The target is FA72A, a protein from amniotes, and the sequence used here may be a single domain of it. Its binding site spans several strands and their neighbouring loops.

Target sequence: MSASSCTFEDRCVAVLCCRFCQQVLSSRGMKAVLLADTDIDLYSTDIPPSGTVDFIGSCYFTEICKCKLKNIACLKCGNIVGYHVISPCKPCLLSCNNGHFWMFHSQAVFGINRLDPSGVNVLLWGNLPDLEESTDEDMSCISEEEYIR

Starting binder, a 64-residue miniprotein: QDYVALMRAARGDRERMREVIRDLNREFFEDGPYDFDAYHEINQEMMRELGLSARELVRLAKAQ

The predicted pose of the binder on its target:
């Protein structure tokens, strides 16, 4: 399973920024493509991009795969920048994917590759420390500027 | 649709303003393909016309 599930550890970690106002939206971005249409480029992240985006509009379903989605907007410029997958459809849930449910449109967001602590090597997803379950001390005290999550 | 004109006509009526934002968002993000530059220009113009900050615009539409 793991070999066929597409390992993502070699993917670069990117800081995601709004293309229209340059607001940093996430420090844990991964470049991805839409499974249903590989010509559509996206960025994804694994944790909620709090403080810089908020939900906008009602939930809706995709025409292609019937996933339930809700759009998110940049709180600095008001532009819709992506969406949250509220409920993935069964085919998407069963397919090879990176398990991220926060998506950003590449036409609205750009990524800047992060560097590792040495400052000379690109930070990779396989190099990120495991997210600790509900460790509030760092998350409550650390803003979007935390460089390692 | 001329969403800026619709929003101008909706001035002072928060429920109609919400409806305009909902219809705009549906057109651009539920029925692809997406034209993000056009969406951005419309949003910026609506905010300027009504004196809304981005946070106010998002909060208005969040209630949908």
């Amino acid at each position: 399973m793991s070999a066929s599930s597409c390992t993502f550890e070699d993917r670069c970690v990117a800081v995601l920024c709004c293309r229209f106002c340059q607001q940093v939206l996430s420090s844990r971005g991964m470049k991805a493509v839409l499974l249903a249409d590989t010509d559509i480029d996206l960025y994804s992240t694994d944790i909620p991009p709090s403080g810089t985006v908020d939900f906008i509009g009602s939930c809706y379903f995709t025409e292609i795969c019937k996933c339930k989605l809700k759009n998110i907007a940049c709180l600095k410029c008001g532009n819709i920048v992506g969406y949250h997958v509220i409920s993935p459809c069964k085919p998407c849930l069963l397919s090879c994917n990176n398990g991220h449910f926060w998506m950003f449109h590449s036409q609205a967001v750009f990524g800047i590759n992060r560097l590792d602590p040495s400052g000379v090597n690109v930070l990779l997803w396989g190099n990120l420390p495991d997210l600790e379950e509900s460790t509030d001390e760092d998350m409550s005290c650390i803003s979007e500027e935390e460089y390692i999550r | 649709q001329d969403y800026v004109a619709l929003m101008r006509a909706a001035r002072g009526d928060r429920e109609r303003m919400r409806e305009v934002i909902r219809d705009l968002n549906r057109e651009f993000f539920e029925d692809g393909p997406y034209d993000f530059d056009a969406y951005h220009e419309i949003n910026q113009e609506m905010m300027r016309e009504l004196g809304l900050s981005a946070r106010e615009l998002v909060r208005l539409a969040k209630a949908q």

Nothing here is measured in the laboratory: structures and binding outcomes are all computed. Each candidate makes one or more replacements in the best design so far, initially the starting binder. Residues belong to the binder unless marked as the target's.

Q: F29 in helix 2 rests on target I80, and F36 in helix 3 lies against target F20, H105, Q107 and A108. Is the F29L/F36V candidate a stronger or weaker binder than the starting design?

A: Much weaker, by prediction, and it cannot be placed reliably on the target. Both side chains stay hydrophobic but probably cover less surface than the rings do. Their separate effects are unknown.

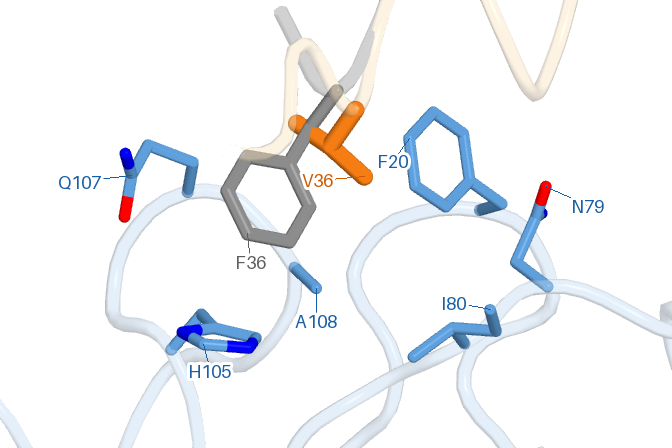
F36V, with the old side chain in gray, the new one in orange, and target residues including F20, H105 and Q107 in blue. The close-ups each come from a single predicted structure, whose polar contacts are dashed; some don't hold up in repeat predictions, and the text doesn't count them.

Q: Loop residue Y34 touches target H105. In helix 3, D37 grazes target F20 and N43 hydrogen-bonds to the backbone of target G78, while A54 in helix 4 meets target K76 and C77. Does Y34V/D37E/N43G/A54V disrupt association with the target?

A: Yes, predicted association is severely disrupted, and no dependable complex emerges. Glycine removes a hydrogen-bonding side chain and may loosen the helix, though any of the four replacements could contribute.

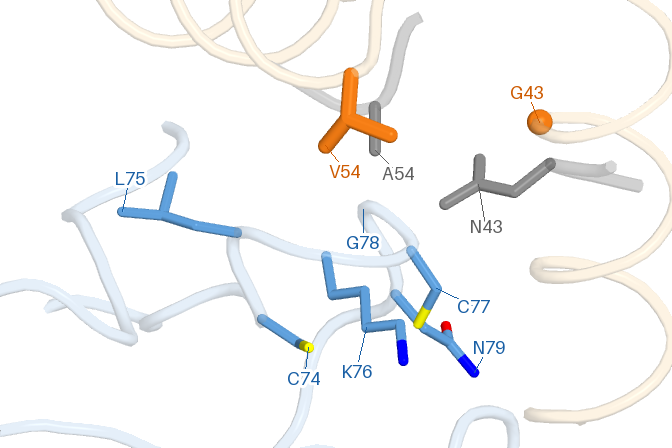
A54V and N43G beside target K76, C77, G78 and N79.

Q: D31 sits in a loop, without lasting target contact. Does the D31E candidate bind less or more avidly than the best design so far?

A: More avidly, in the prediction, so D31E is carried forward. E31 keeps the negative charge on a longer side chain and also makes no lasting contact, so the contacts do not explain the gain.

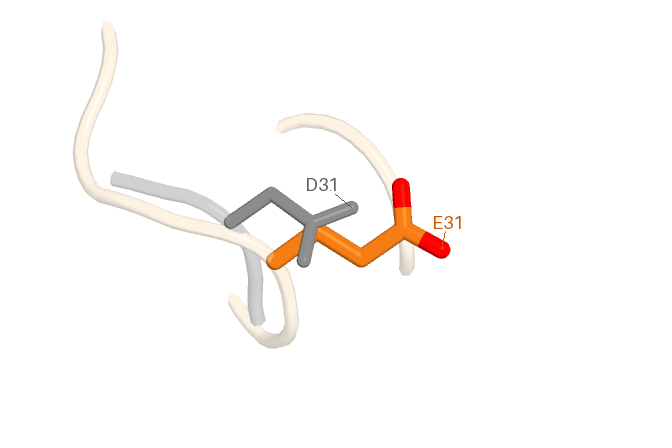
D31E, with no target residue near enough to draw.

Q: In helix 3, Y39 lies against target N79 and I80 and hydrogen-bonds to the latter's backbone. N43 bonds to target N79 and the backbone of target G78. Does Y39W/N43H affect binding?

A: It seems to: predicted binding weakens sharply, leaving the binder's position uncertain. Both new side chains are bulkier and place their polar atoms differently, which probably suits neither the space nor the hydrogen bonds along this target loop.

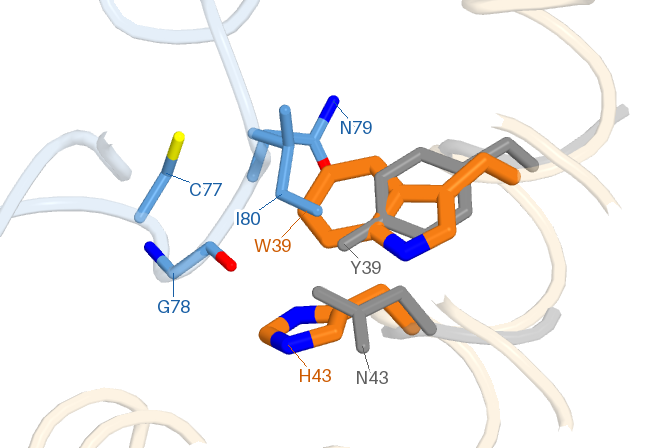
Y39W and N43H overlaid on the earlier design's pose, near target G78, N79 and I80.

Q: F36 covers target H105, Q107 and A108, and R55 in helix 4 leans on target L75. What is F36N/R55G likely to do to binding?

A: Likely diminish it greatly, as the model finds no convincing way to bind. A small amide is a poor substitute for a phenyl ring, and glycine offers target L75 no side chain, so packing may suffer in both places.

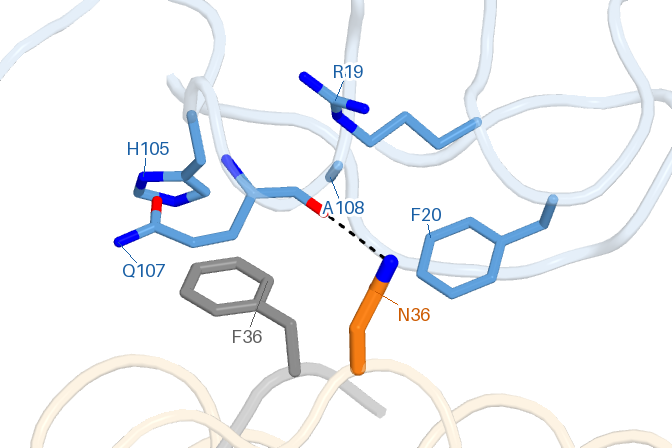
F36N among target F20, H105, Q107 and A108.

Q: Q44 in helix 3 hydrogen-bonds to the backbone of target C77, and V58 in helix 4 touches target L75. True or false: Q44M/V58W makes a weaker binder.

A: True, it is predicted to be far weaker, with no trustworthy placement. Methionine cannot donate glutamine's hydrogen bond, and tryptophan may crowd a space that fits valine.

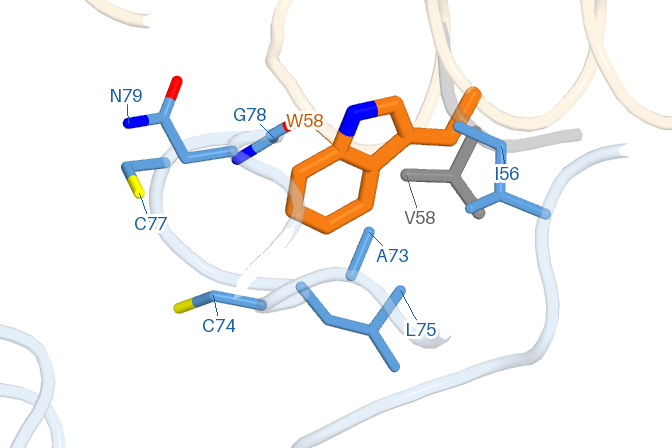
V58W superimposed on the earlier design's pose, near target I56, A73 and L75.

Q: Q44V alters only the glutamine that bonds to the backbone of target C77. Is this candidate a stronger or weaker binder than the best design so far?

A: Weaker, as computed. V44 keeps no steady contact with the target. This single replacement suggests that glutamine's reach and amide both serve the interface, since short, nonpolar valine offers neither.

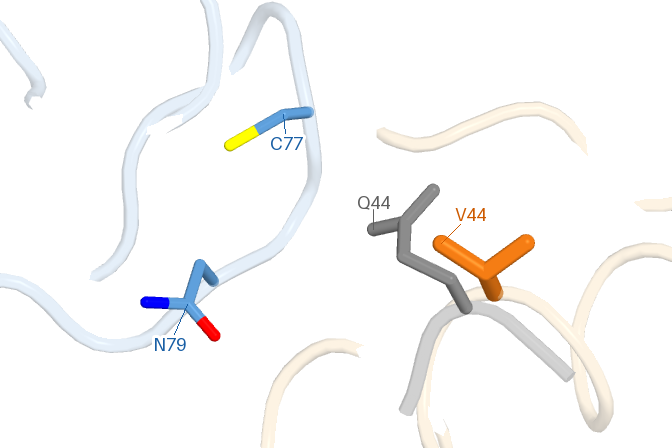
Q44V with target C77 and N79.

Q: E19 in helix 2 has no regular target partner, while A54 sits against target K76 and C77. Does E19R/A54P disrupt association?

A: No, predicted association is promoted, and both replacements are kept. R19 has no regular partner either, and P54 meets the same residues as alanine. Proline may steady the start of helix 4, or the charge reversal may help, but the contacts do not settle it.

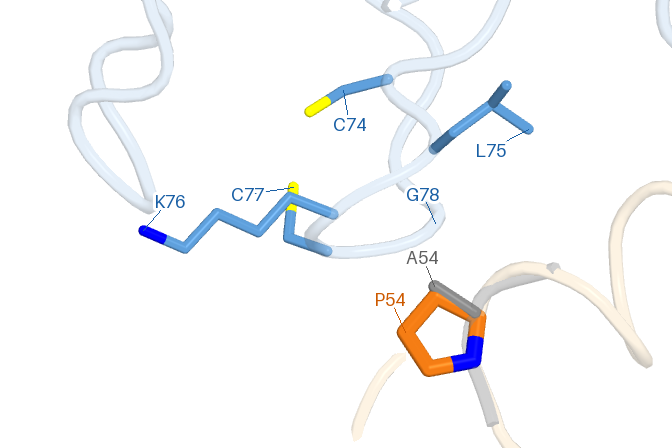
A54P beside target L75, K76 and C77.

Q: E30 in helix 2 touches target Y60, and H40 in helix 3 meets target F20 and N79, hydrogen-bonding to the latter. N43 bonds to target G78 and N79, and R55 rests on target L75. Does E30L/H40R/N43R/R55W bind less or more avidly than the best design so far?

A: Far less avidly, according to the model, which cannot settle on a bound arrangement. Two long, charged arginines may fit poorly around target N79, although the other replacements could matter too.

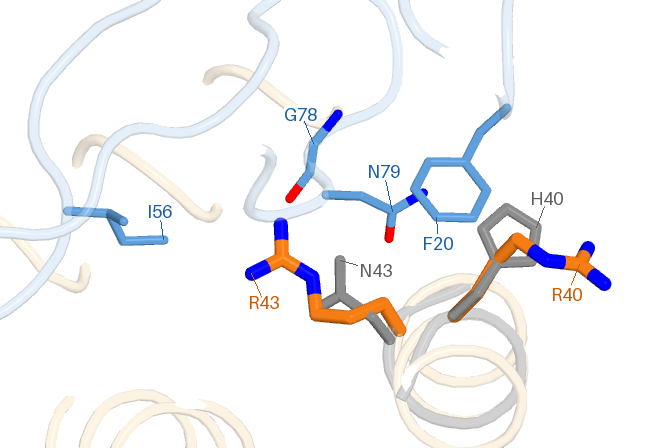
N43R and H40R laid over the earlier design's pose, with target F20, G78 and N79.

Q: F29 touches target I80, F36 covers target H105, Q107 and A108, and Y39 holds target N79 and I80. Loop residue K62 forms a salt bridge with target D54. Does F29V/F36M/Y39M/K62Y affect binding?

A: It seems to: computed binding falls steeply, and no clear docking remains. Three interface rings, a hydrogen-bonding hydroxyl and a positive charge disappear together. General hydrophobicity probably cannot stand in for their shapes and polar interactions.

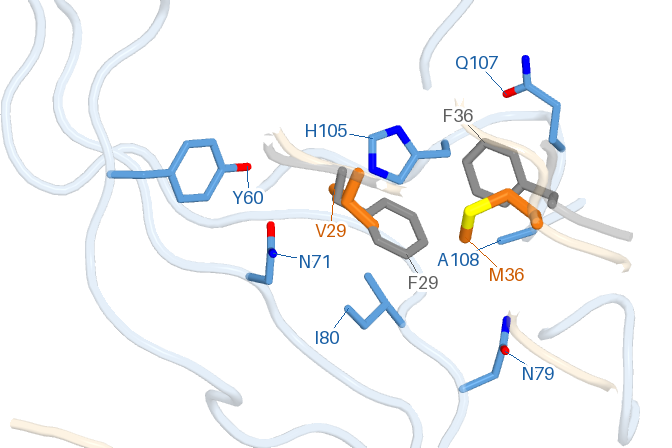
F36M and F29V near target I80, H105, Q107 and A108.

Q: Neither E45 in helix 3 nor A63 in the C-terminal loop consistently touches the target. What is E45A/A63P likely to do to binding?

A: Likely enhance it, the prediction says, and both are carried forward. A45 remains without a partner, but P63 now lies against target G57 and K70. Q44 gains a hydrogen bond to target N79, while K62 loses its packing against target D54. Proline may hold the tail in a useful shape, though its effect is not separated from that of E45A.

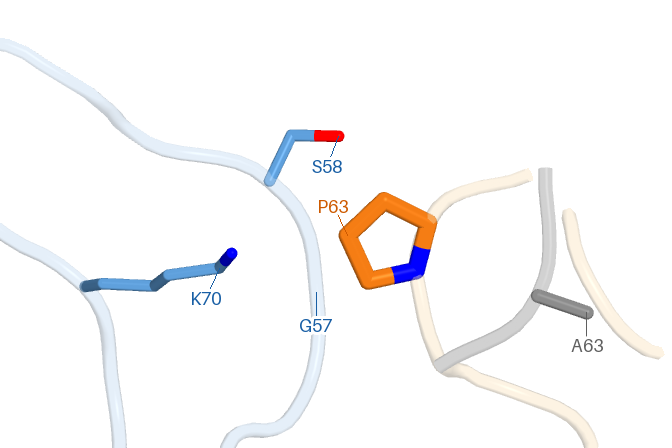
A63P with target G57, S58 and K70.

Q: The ring of F36 rests on target H105, Q107 and A108. True or false: F36A makes a weaker binder.

A: True, modelled binding is weaker. A36 touches target F20, Q107 and A108, and its backbone bonds to target Q107. Y34 picks up contacts with target I80 and Q107. However, N25 in helix 2 leaves target I80, and the hydrogen bonds from Y39 to target I80 and from N43 to target N79 are lost. The ring appears to help seat the surrounding interface.

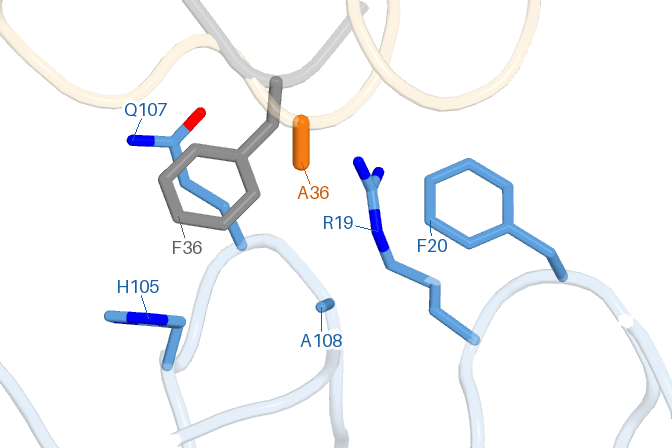
F36A beside target F20, H105, Q107 and A108.

Q: Q1 at the N-terminus and L50 in helix 3 both lack stable target contacts. Is Q1P/L50T a stronger or weaker binder than the best design so far?

A: Neither: it is predicted to be about on par, and is not kept. V58 gains contact with target I56, but neither new residue engages the target, which may be why so little changes.

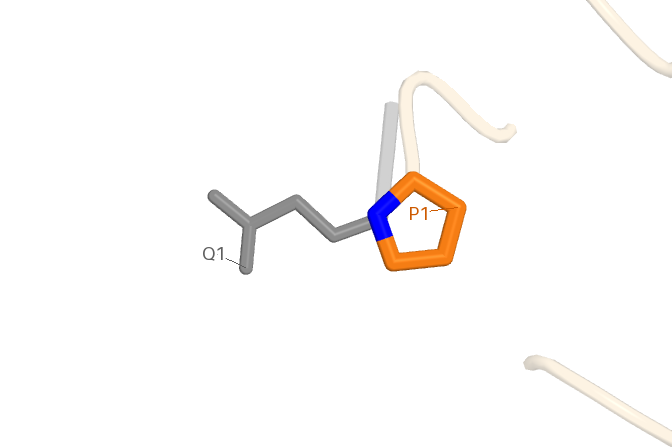
Q1P, with no target residue within drawing distance.

Q: E30 lies against target Y60, and Y34 against target H105. Does E30F/Y34N disrupt association?

A: Yes, and heavily, in the prediction. F30 makes no sustained contact, and N34 only brushes target Q107. Losing both original contacts is a plausible cause. Placing a ring near a target tyrosine does not ensure that the two will stack.

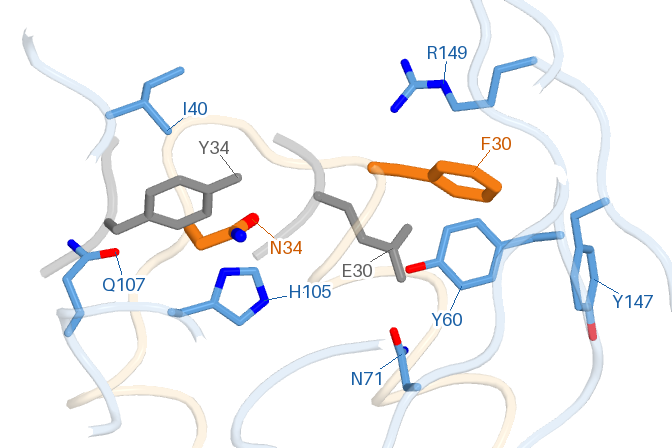
E30F and Y34N with target residues including Y60, H105 and Q107.

Q: H40 contacts target F20 and N79, whereas F28 in helix 2, P33 in a loop and A38 in helix 3 have no steady partners on the target. Does F28Y/P33M/A38L/H40W bind less or more avidly than the best design so far?

A: More avidly, as modelled, and all four are adopted. Of the new residues only W40 engages the target, again at F20 and N79. Elsewhere, V58 gains target I56 and Y34 loses target H105. The broader indole ring may cover its patch better than histidine, but it is not tested alone.

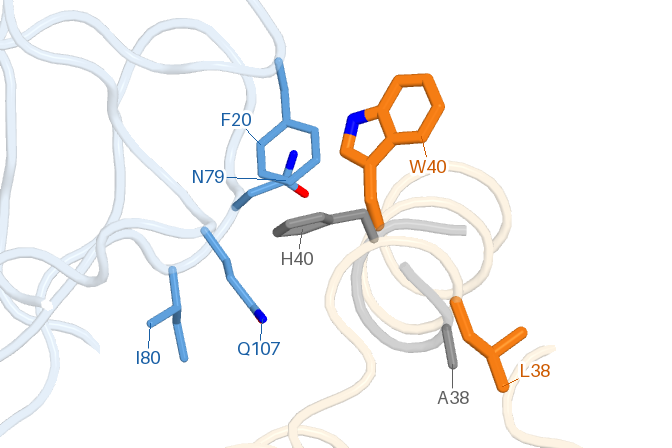
H40W and A38L near target F20, N79, I80 and Q107.

Q: F29 touches target I80 and H105, Y39 holds target N79 and I80, and R55 meets target L75. K62 pairs with target D54 and bonds to the backbone of target F55. Does F29W/Y39F/R55E/K62Q affect binding?

A: It seems to: binding is expected to weaken greatly, and the complex is no longer well defined. Y39F removes the hydroxyl that can bond to the target backbone, and K62Q the charge needed for a salt bridge. The larger ring at 29 and reversed charge at 55 may add to the cost.

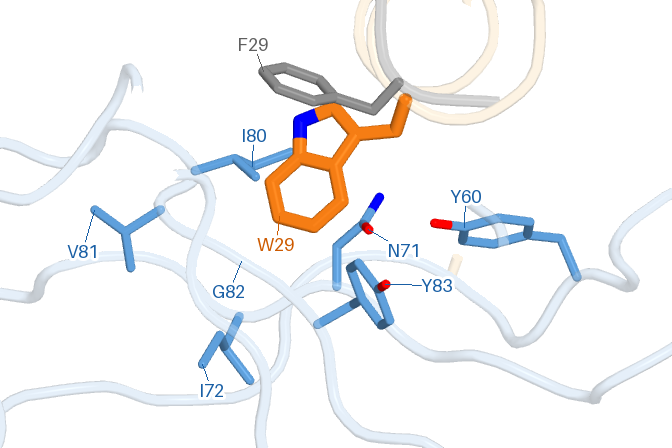
F29W placed on the earlier design's pose, near target Y60, N71 and I80.

Q: E30 contacts target Y60, and R55 contacts target L75. What is E30K/R55K likely to do to binding?

A: Likely diminish it, by computation. K55 still reaches target L75, but K30 has no steady partner, and F29 loses target H105. This points tentatively to position 30, where phenylalanine also fails to keep the contact, though neither replacement is tested alone.

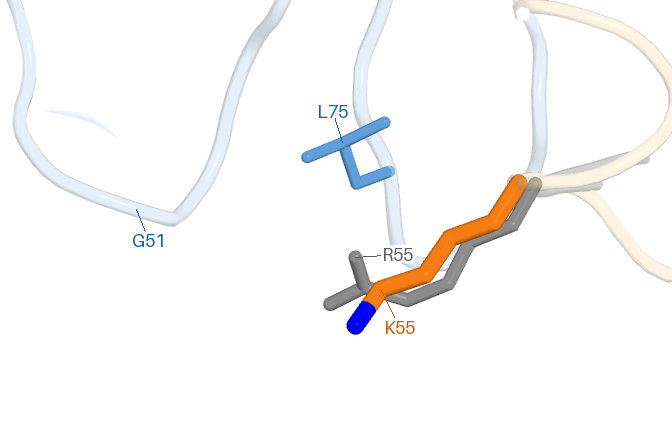
R55K with target G51 and L75.

Q: L57 in helix 4 only skims target G78. True or false: L57A makes a weaker binder.

A: False, predicted binding barely shifts, and the design retains L57. A57 makes no persistent contact, M47 comes to rest on target G78, and K62 loses its bond to the backbone of target F55. The leucine seems to add little at the interface, or M47 may compensate for it.

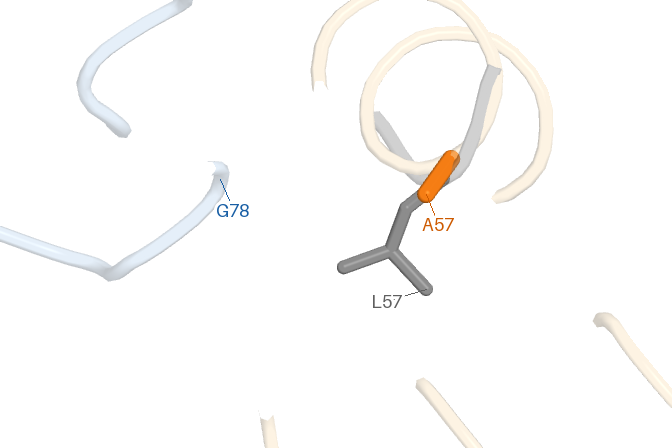
L57A beside target G78.

Q: Y39 rests on target N79 and I80 and bonds to the latter's backbone, while P63 lies on target G57 and S58. Is Y39D/P63A a stronger or weaker binder than the best design so far?

A: Much weaker in the prediction, with no credible bound position. Aspartate probably lacks the surface and reach to replace tyrosine. Earlier designs dock with alanine at 63, so Y39D is the likelier cause, although the pair is tested together.

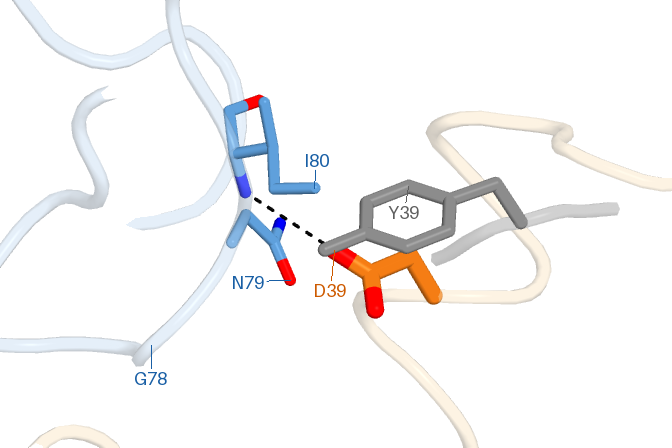
Y39D near target G78, N79 and I80.

The best design overall combines E19R/F28Y/D31E/P33M/A38L/H40W/E45A/A54P/A63P. It is predicted to bind far better than the starting binder, and its interface is modelled with confidence.

Final sequence: QDYVALMRAARGDRERMRRVIRDLNREYFEEGMYDFDLYWEINQAMMRELGLSPRELVRLAKPQ

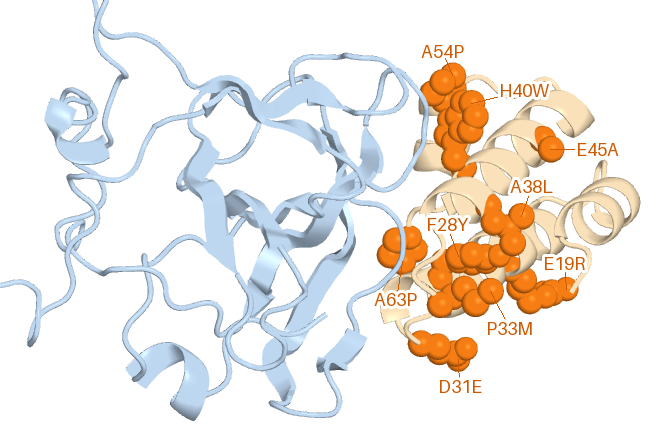
The whole final complex, with the target in pale blue, the binder in pale orange and side chains that differ from the start as orange spheres.

The predictions favor a binder that grips the target loop from L75 to I80 with both packing and hydrogen bonds. Helix 3 supplies tyrosine at 39 and the amides N43 and Q44, all bonding to the target backbone. Aromatic rings surround them: F29 on target I80 and H105, F36 on target H105, Q107 and A108, and W40 on target F20 and N79. Single replacements support F36 and Q44 most directly, while the other preferences are inferred from combined changes and contacts.

Around this core, the favored design keeps N25 on target I80, glutamate at 30 against target Y60, a long side chain at 55 on target L75, compact V58 on target I56 and L75, and a positive charge at 62 for target D54. Prolines at 54 and 63 both touch the target, and each arrives in a candidate with better predicted binding.

The predictions argue against shrinking the rings at 29, 36 and 39, stripping the hydrogen-bonding groups from 39, 43 and 44, or putting bulky residues at 43 and 58. Every candidate with a predicted gain leaves those positions intact.